Scientist: A methionine sits in a loop of the target, with arginines all around it. The protein is a RelE/ParE family toxin from a type II toxin-antitoxin system of Gordonia malaquae, possibly just one domain.

The target sequence is: MDPGDWQIVLSDEVDRWWGTLSPADTDRARVAINRLRTLGPRLRMPHSRQLSHSLWELRFRCDNAHQRINYTIDADRRIVTLTRFRKQRNNERNEVRRAQGALTRFQEGEHR

The starting design, a 77-residue minibinder, is: EKLTAEFVRDTYDAAEEAIDDGEDEVGDEILRRFYKESGLPDPGIDLSKMSKKEKKELLKNLKELEKEVEKLEKALQ

Structure prediction before any mutation:
Amino acid sequence: MDPGDWQIVLSDEVDRWWGTLSPADTDRARVAINRLRTLGPRLRMPHSRQLSHSLWELRFRCDNAHQRINYTIDADRRIVTLTRFRKQRNNERNEVRRAQGALTRFQEGEHR
Amino acid sequence: EKLTAEFVRDTYDAAEEAIDDGEDEVGDEILRRFYKESGLPDPGIDLSKMSKKEKKELLKNLKELEKEVEKLEKALQ
């Protein structure tokens, strides 16, 4: 057992996008996810960027584009992905807002 | 974490994207992390104070570094 591994939970959005990838692009996305699985909160630029206290951005190339997967780090070595987008020159602000909305909904669903 | 051709290439790609998009603070973060992890001396780059020509020269130097590191890696195999 490797105590350093993090559990990666794919949101429905990320899972659907993952299912659209060619085998080669799946391998590229897997490399990015494996970095996150291994390093968790230690993953830093250029592969990950912290956007706010609880919101992070995984950064990688696949499908001939710069991809972003937004995620939050939960308790018990669990990383929960939220949204995915293809980076374009001026779409970051709107996509971060969308990711924040997804984070809020996830946090409300965790209420006990 | 160390100086490899892959790390230089990943840094180049990310910095070029940030510079092309005018995201100077993101580019600074990428470059600062690169020097810290590679063990190279940090020259204190501040993209907001650099001309377009200076940014192009920076990217050229990273590409040359990638080539030099790649040659060394190949020679050590």
């Amino acid at each position: 057992m490797d105590p350093g591994d993090w559990q990666i939970v794919l949101s429905d959005e990320v899972d659907r996008w993952w299912g659209t990838l060619s085998p080669a692009d799946t391998d590229r996305a897997r490399v990015a996810i494996n970095r996150l699985r291994t390093l968790g909160p230690r993953l830093r630029m250029p592969h990950s960027r912290q956007l706010s206290h609880s919101l992070w951005e995984l950064r990688f190339r696949c499908d001939n584009a710069h991809q972003r997967i937004n995620y939050t780090i939960d308790a018990d070595r669990r990383i929960v992905t939220l949204t995915r987008f293809r980076k374009q020159r001026n779409n970051e602000r709107n996509e971060v807002r969308r990711a924040q909305g997804a984070l809020t909904r996830f946090q409300e669903g965790e209420h006990r | 974490e160390k100086l490899t051709a892959e790390f230089v290439r990943d840094t180049y790609d990310a910095a070029e994207e940030a510079i092309d998009d005018g995201e100077d603070e993101v580019g600074d973060e990428i470059l600062r992390r690169f020097y810290k992890e590679s063990g190279l001396p940090d020259p204190g780059i501040d993209l907001s104070k650099m001309s377009k020509k200076e940014k192009k020269e920076l990217l050229k130097n990273l590409k040359e570094l990638e080539k030099e590191v790649e040659k060394l890696e190949k020679a050590l195999q």

How are edits to the binder judged?

Colleague: Structures and binding effects alike come from computed models of the complex, with nothing measured. Each round is compared with the reference, the best design so far. That is initially the starting design, which has no reliable docking position.

Scientist: What comes of glutamate 6 to isoleucine with glutamate 17 to glutamine, both in helix 1?

Colleague: Predicted affinity falls. Neither design settles convincingly on the target, so contacts can't explain it. Removing negative charge may be unhelpful against so many arginines, but the edits can't be separated. The starting design stays.

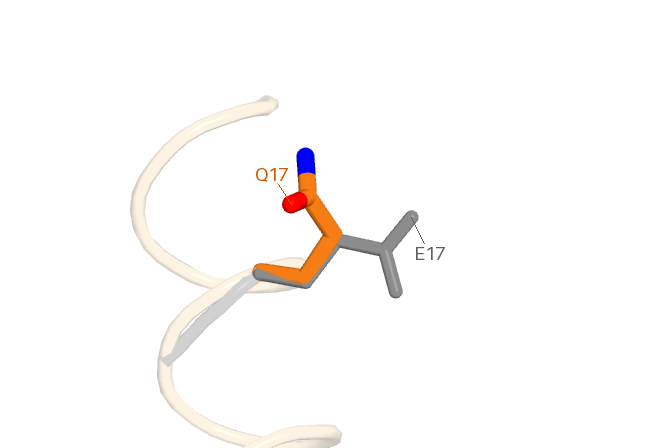
Glutamate 17 to glutamine, with the old binder laid onto the new pose and no target residue near enough to draw; close-ups show old side chains gray, new ones orange and target residues blue. Dashes in these pictures mark polar contacts in a single prediction; a bond that most other predictions lack is treated as absent in the text.

Scientist: And arginine 33 to glutamate, in helix 2?

Colleague: Predicted affinity rises sharply. The binder now has a well-defined position, with its Glu33 resting against the target's Arg44 and Met45. The old arginine was probably repelled by this positive surface, whereas glutamate suits the charge and has enough carbon chain to lie against the loop. This becomes the reference.

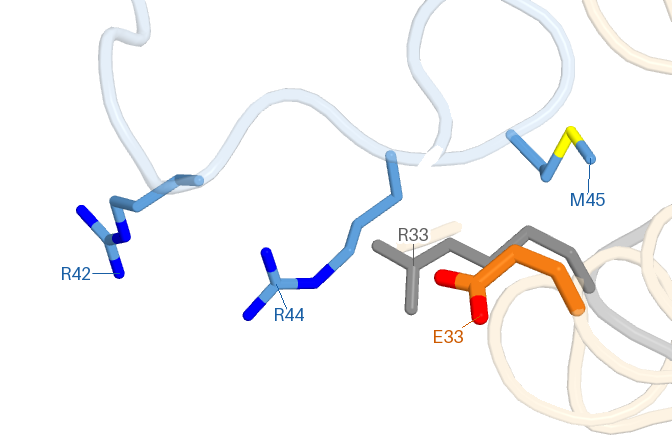
Arginine 33 to glutamate, with the target's Arg42, Arg44 and Met45.

Scientist: What about valine 26 to glutamate, in the same helix?

Colleague: That is predicted to weaken binding. The valine only grazes the target's Met45, Arg49 and Arg59, while the glutamate lies against Arg49 and forms salt bridges with Arg49, Arg59 and Arg68. However, the binder's Lys36 ends up near the like-charged Arg44 of the target. That repulsion, or the cost of stripping water from a crowded charge, may outweigh the new pairings. We keep the valine.

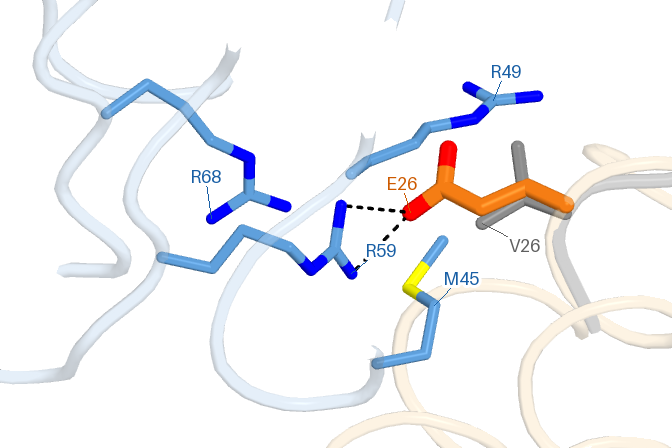
Valine 26 to glutamate, with the target's Met45, Arg49, Arg59 and Arg68.

Scientist: How does phenylalanine 7 to tyrosine fare, in helix 1?

Colleague: Predicted affinity is essentially unchanged. Phenylalanine brushes the target's Met45 and Pro46, and tyrosine sits more firmly on Pro46. Aromatic rings pair well with proline, but the closer fit brings no clear gain here, so the reference stands.

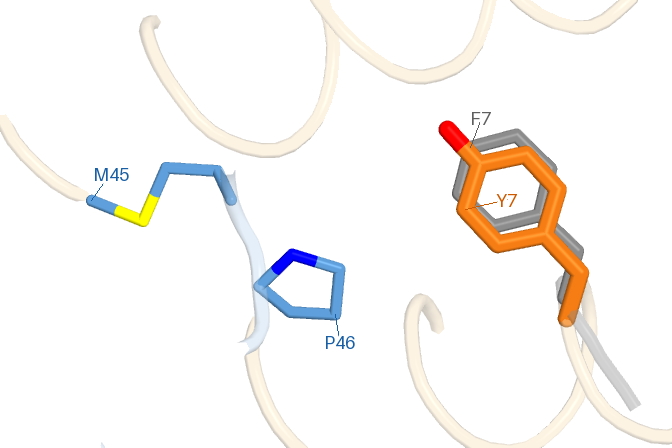
Phenylalanine 7 to tyrosine, with the target's Met45 and Pro46.

Scientist: Lysine 53 to glutamate, over in helix 3?

Colleague: The variant is predicted to bind worse and is dropped. Neither side chain makes lasting contact with the target, so the interface offers no explanation. Extra negative charge is evidently no automatic benefit.

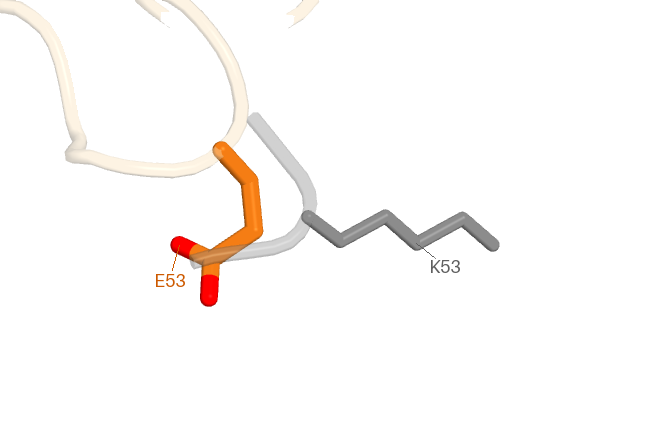
Lysine 53 to glutamate, with no target residue close enough to draw.

Scientist: Suppose we combine glutamate 17 to tryptophan, aspartate 21 to glutamate and glutamate 33 to aspartate?

Colleague: Predicted affinity falls steeply, and the docking becomes uncertain. In the reference, Glu17 pairs with the target's Arg68 and lies against His66, hydrogen bonding to it. The binder's Asp21 pairs with the target's Lys87 and makes a backbone hydrogen bond with Arg89. Tryptophan swaps a charge for bulk, and the other edits alter the reach of their acids. Any could be responsible, and none is kept.

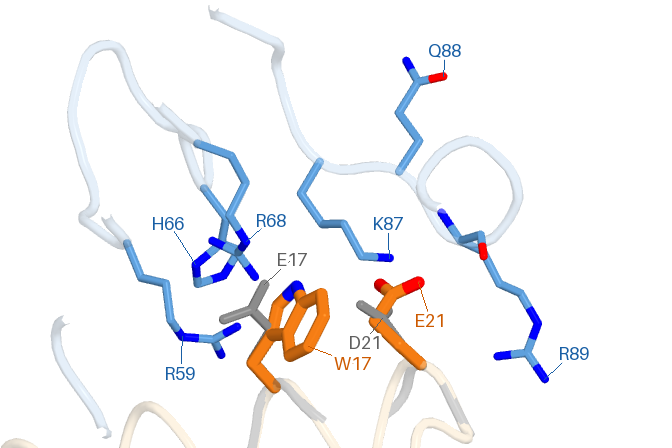
Glutamate 17 to tryptophan and aspartate 21 to glutamate, laid onto the earlier pose, with the target's Arg59, His66, Arg68, Lys87, Gln88 and Arg89.

Scientist: What of glutamate 6 to aspartate, aspartate 21 to glutamate and glutamate 29 to aspartate?

Colleague: Together they are predicted to weaken binding greatly, leaving no dependable pose. In the reference, which stays, Glu6 skims the target's Arg35, Asp21 pairs with its Lys87, and Glu29 with its Arg49. Every charge is preserved, so side-chain length seems to matter at one or more of these positions.

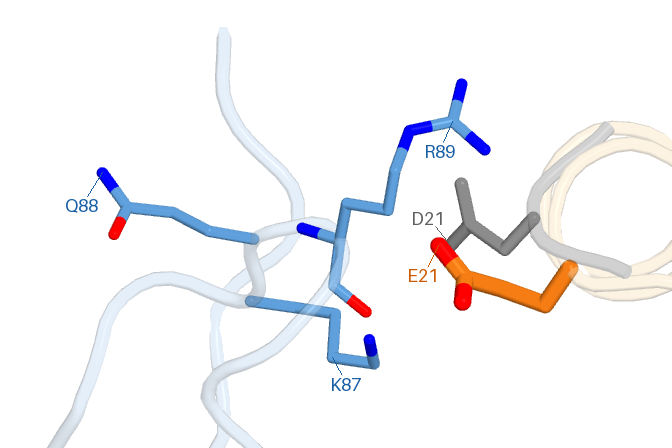
Aspartate 21 to glutamate, with the target's Lys87, Gln88 and Arg89.

Scientist: And alanine 14 to leucine alone, in helix 1?

Colleague: It is predicted to bind far worse and is rejected. Alanine just touches the target's Pro46, and with leucine the models no longer place the binder reliably. The likely reason is that the helix passes too close to the target for a larger side chain.

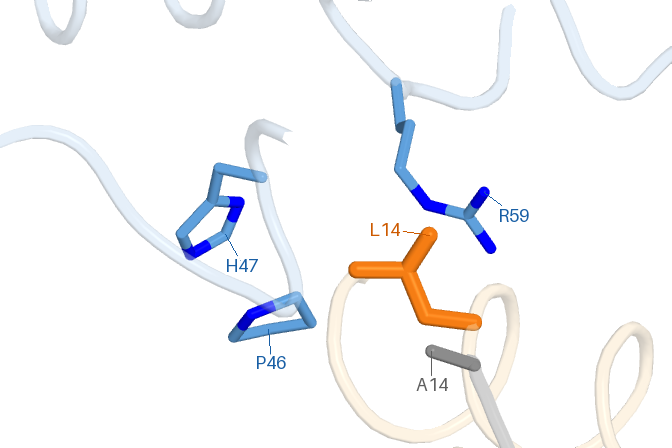
Alanine 14 to leucine, with the target's Pro46, His47 and Arg59.

Scientist: Then alanine 14 to tyrosine with aspartate 21 to glycine?

Colleague: Predicted affinity falls a long way, again without a trustworthy pose. Tyrosine may crowd the space by the target's Pro46, while glycine gives up the salt bridge to its Lys87 and tends to loosen a helix. The blame can't be divided, and both edits are discarded.

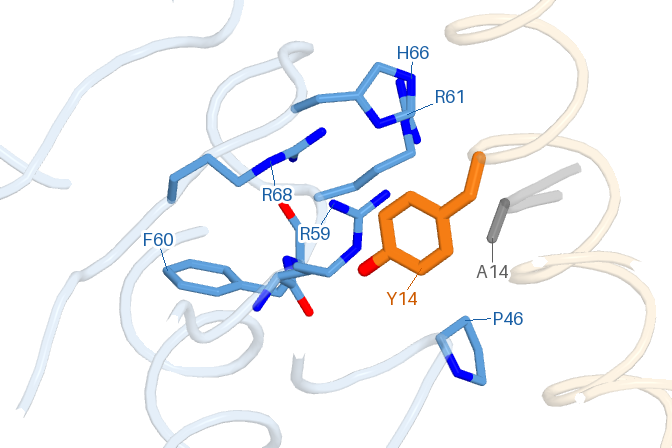
Alanine 14 to tyrosine, with the target's Pro46, Arg59, Phe60, Arg61, His66 and Arg68.

Scientist: What happens with isoleucine 30 to valine, aspartate 42 to tyrosine and glutamate 68 to lysine?

Colleague: The set is predicted to strengthen binding. Val30, in helix 2, rests on the target's Met45 as isoleucine did. Binder positions 42, in a loop, and 68, in helix 3, stay clear of the target. Elsewhere, the binder's Phe7 settles onto the target's Pro46 and its Glu37 pairs with Arg44, though its Asp21 loses the backbone hydrogen bond with Arg89. The smaller valine may allow closer seating, but no edit can be credited alone. All three enter the reference.

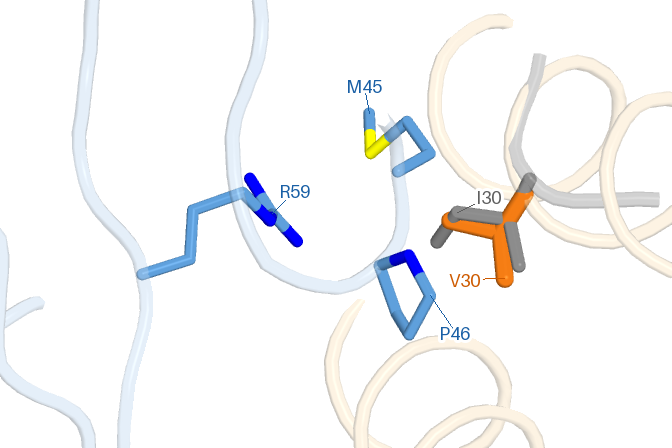
Isoleucine 30 to valine, with the target's Met45, Pro46 and Arg59.

Scientist: How about aspartate 13 to alanine with glutamate 33 to glutamine?

Colleague: Predicted affinity falls, so neither is adopted. Alanine loses the aspartate's contact with the target's Arg61, while glutamine still lies against its Arg44 and Met45. The binder's Asp10 also loses a salt bridge to the target's Arg35. Both edits remove an acid facing an arginine, which plausibly reduces the attraction.

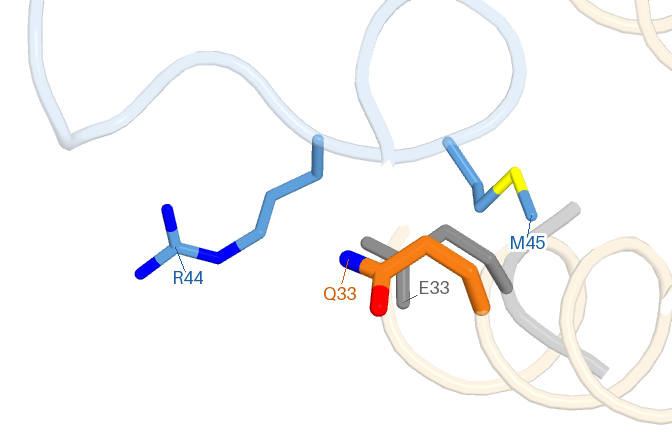
Glutamate 33 to glutamine, with the target's Arg44 and Met45.

Scientist: And glutamate 17 to aspartate, glutamate 29 to arginine and glutamate 33 to alanine?

Colleague: That design is predicted to bind much worse, with no settled placement. The reference's Glu17 now reaches the target's Arg59 as well as Arg68 and His66, and aspartate may be too short for that. Arginine at binder position 29 would face the target's Arg49 with like charge, and alanine at 33 offers Arg44 and Met45 little surface. Each is a plausible cause, and the glutamates stay.

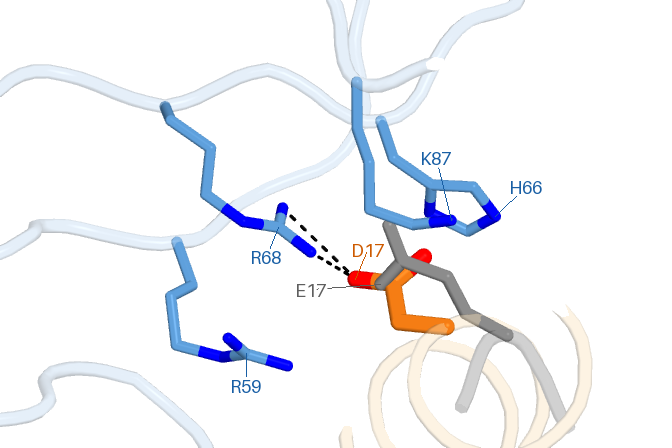
Glutamate 17 to aspartate, with the target's Arg59, His66, Arg68 and Lys87.

Scientist: What do glutamate 29 to glutamine and glutamate 33 to asparagine do?

Colleague: They are predicted to weaken binding severely. Gln29 loses the salt bridge to the target's Arg49 and keeps only glancing contact with it and Met45. Asn33 trades packing against that loop for a hydrogen bond to the Met45 backbone. The binder's Phe7 also loosens from the target's Pro46, and its Glu23 nears the target's acidic Glu92. Neutral amides seem poor substitutes here, at least together, so the reference holds.

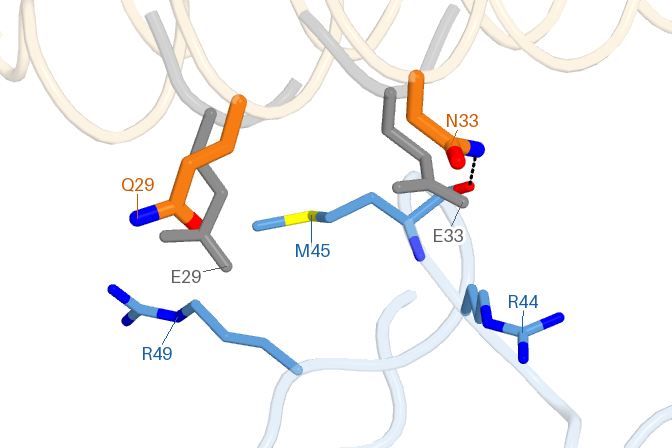
Glutamate 33 to asparagine and glutamate 29 to glutamine, with the target's Arg44, Met45 and Arg49.

Scientist: Glutamate 23 to tryptophan, in the loop after helix 1?

Colleague: Predicted affinity falls markedly. Glutamate forms a salt bridge with the target's Lys87, whereas tryptophan finds no stable partner. The binder's Val30 gains contact with the target's Pro46, apparently too little to replace the charge pair. Glutamate is retained.

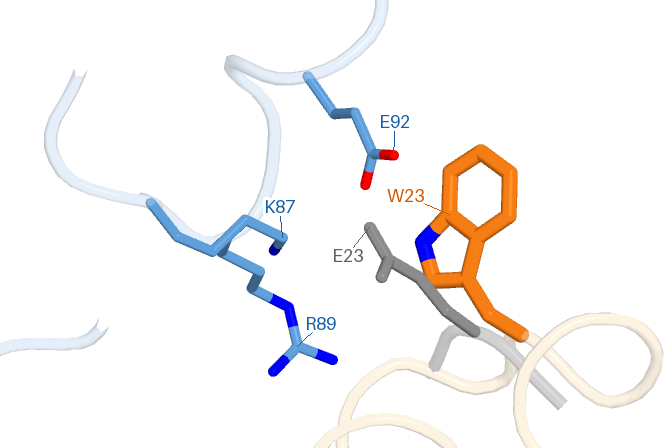
Glutamate 23 to tryptophan, with the target's Lys87, Arg89 and Glu92.

Scientist: What about glutamate 23 to aspartate, alongside alanine 5 to lysine and alanine 75 to lysine?

Colleague: Predicted affinity holds about level. Aspartate keeps the bridge to the target's Lys87, though it sits near the like-charged Glu92. Neither new lysine engages the target. The binder's Arg9 approaches the target's Arg35, while its Val30 gains contact with Pro46. Position 23 appears to accept either acid, but the reference is unchanged.

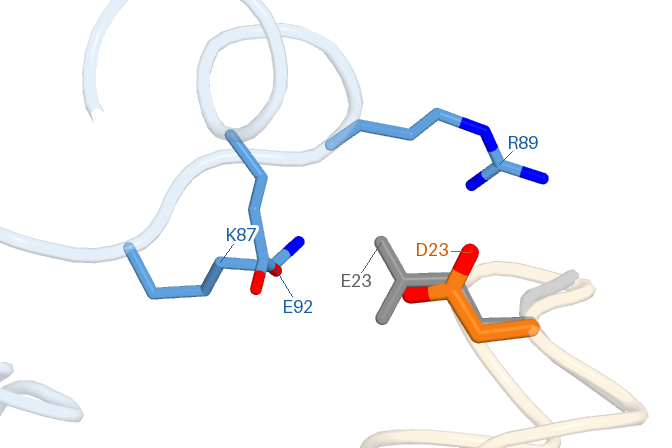
Glutamate 23 to aspartate, with the target's Lys87, Arg89 and Glu92.

Scientist: And alanine 14 to leucine with aspartate 21 to alanine?

Colleague: This is predicted to bind far worse, and the pose dissolves. The reference's Ala14 lightly touches the target's Pro46 and Arg59, and its Asp21 pairs with Lys87. Leucine alone was enough to upset the earlier reference, so the cost of losing the aspartate can't be read here. Both edits are set aside.

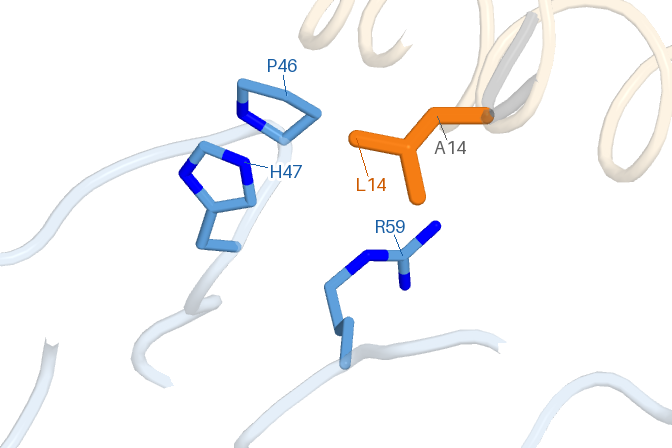
Alanine 14 to leucine, laid onto the earlier pose, with the target's Pro46, His47 and Arg59.

Scientist: How do aspartate 10 to glutamate and aspartate 21 to glutamine turn out?

Colleague: They are predicted to weaken binding and aren't carried forward. Glu10 preserves the salt bridge to the target's Arg35 and the hydrogen bond to His47, and adds packing against that histidine. Gln21 offers the target's Lys87 a hydrogen bond in place of a salt bridge. That lost charge is the likelier cause, though it isn't isolated.

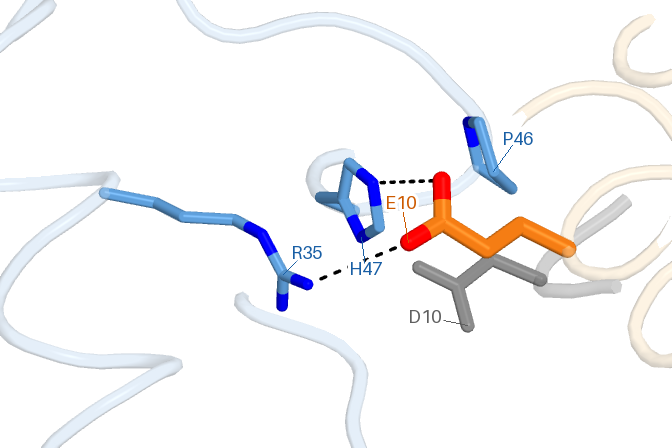
Aspartate 10 to glutamate, with the target's Arg35, Pro46 and His47.

Scientist: What of phenylalanine 7 to tyrosine with tyrosine 12 to arginine, both in helix 1?

Colleague: Predicted affinity rises, and both are kept. Tyr7 lies on the target's Pro46 as phenylalanine did, and position 12 stays off the target either way. The binder's Asp13 gains a salt bridge to the target's Arg61, and its Val30 gains contact with Pro46. Tyr7 alone made no difference earlier, so Arg12 may help indirectly, but other positions have changed since then too.

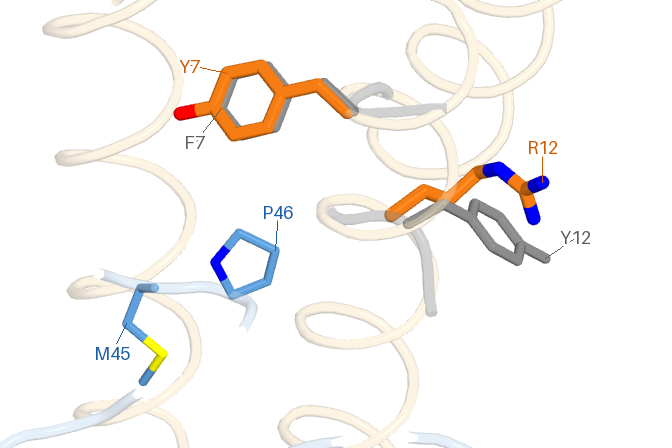
Phenylalanine 7 to tyrosine and tyrosine 12 to arginine, with the target's Met45 and Pro46.

Scientist: Which design is best overall?

Colleague: That one, carrying Tyr7, Arg12, Val30, Glu33, Tyr42 and Lys68. It is predicted to bind far better than the start, with a confidently modelled interface.

Its sequence is: EKLTAEYVRDTRDAAEEAIDDGEDEVGDEVLREFYKESGLPYPGIDLSKMSKKEKKELLKNLKELEKKVEKLEKALQ

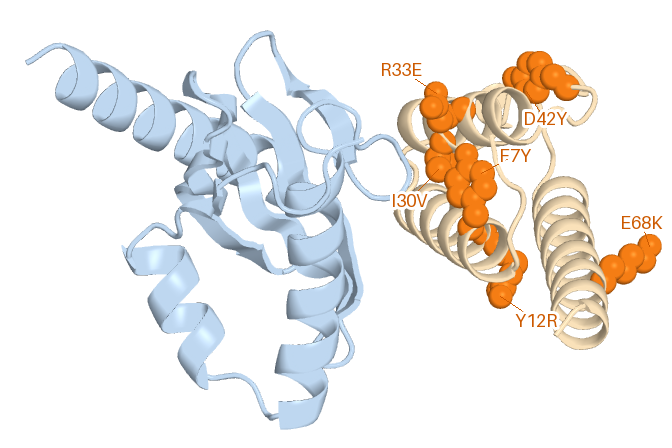
The whole final complex, with the target pale blue, the binder pale orange and side chains that differ from the start as orange spheres.

Scientist: So what does this target want from a binder?

Colleague: The predictions favor well-placed acids around a small nonpolar patch. Along the binder's helix 1, Glu6 and Asp10 meet the target's Arg35, with Asp10 also engaging His47. The binder's Asp13 meets Arg61, and its Glu17 spans Arg59 and Arg68 beside His66. Its Asp21 and an acid at 23 share the target's Lys87, while Asp20 and Asp21 contact Arg89.

On the binder's helix 2, the models prefer glutamates at 29 and 33, facing the target's Arg49 and Arg44 and lying against Met45. An aromatic ring at binder position 7 and valine at 30 cover the Met45 and Pro46 patch.

The predictions argue against bulk at binder position 14, arginine at 33 and tryptophan at 23. Combinations that neutralize the interface acids or resize several at once also fare poorly. Nor do they reward acid everywhere, since glutamate at 26 or 53 lowers predicted affinity.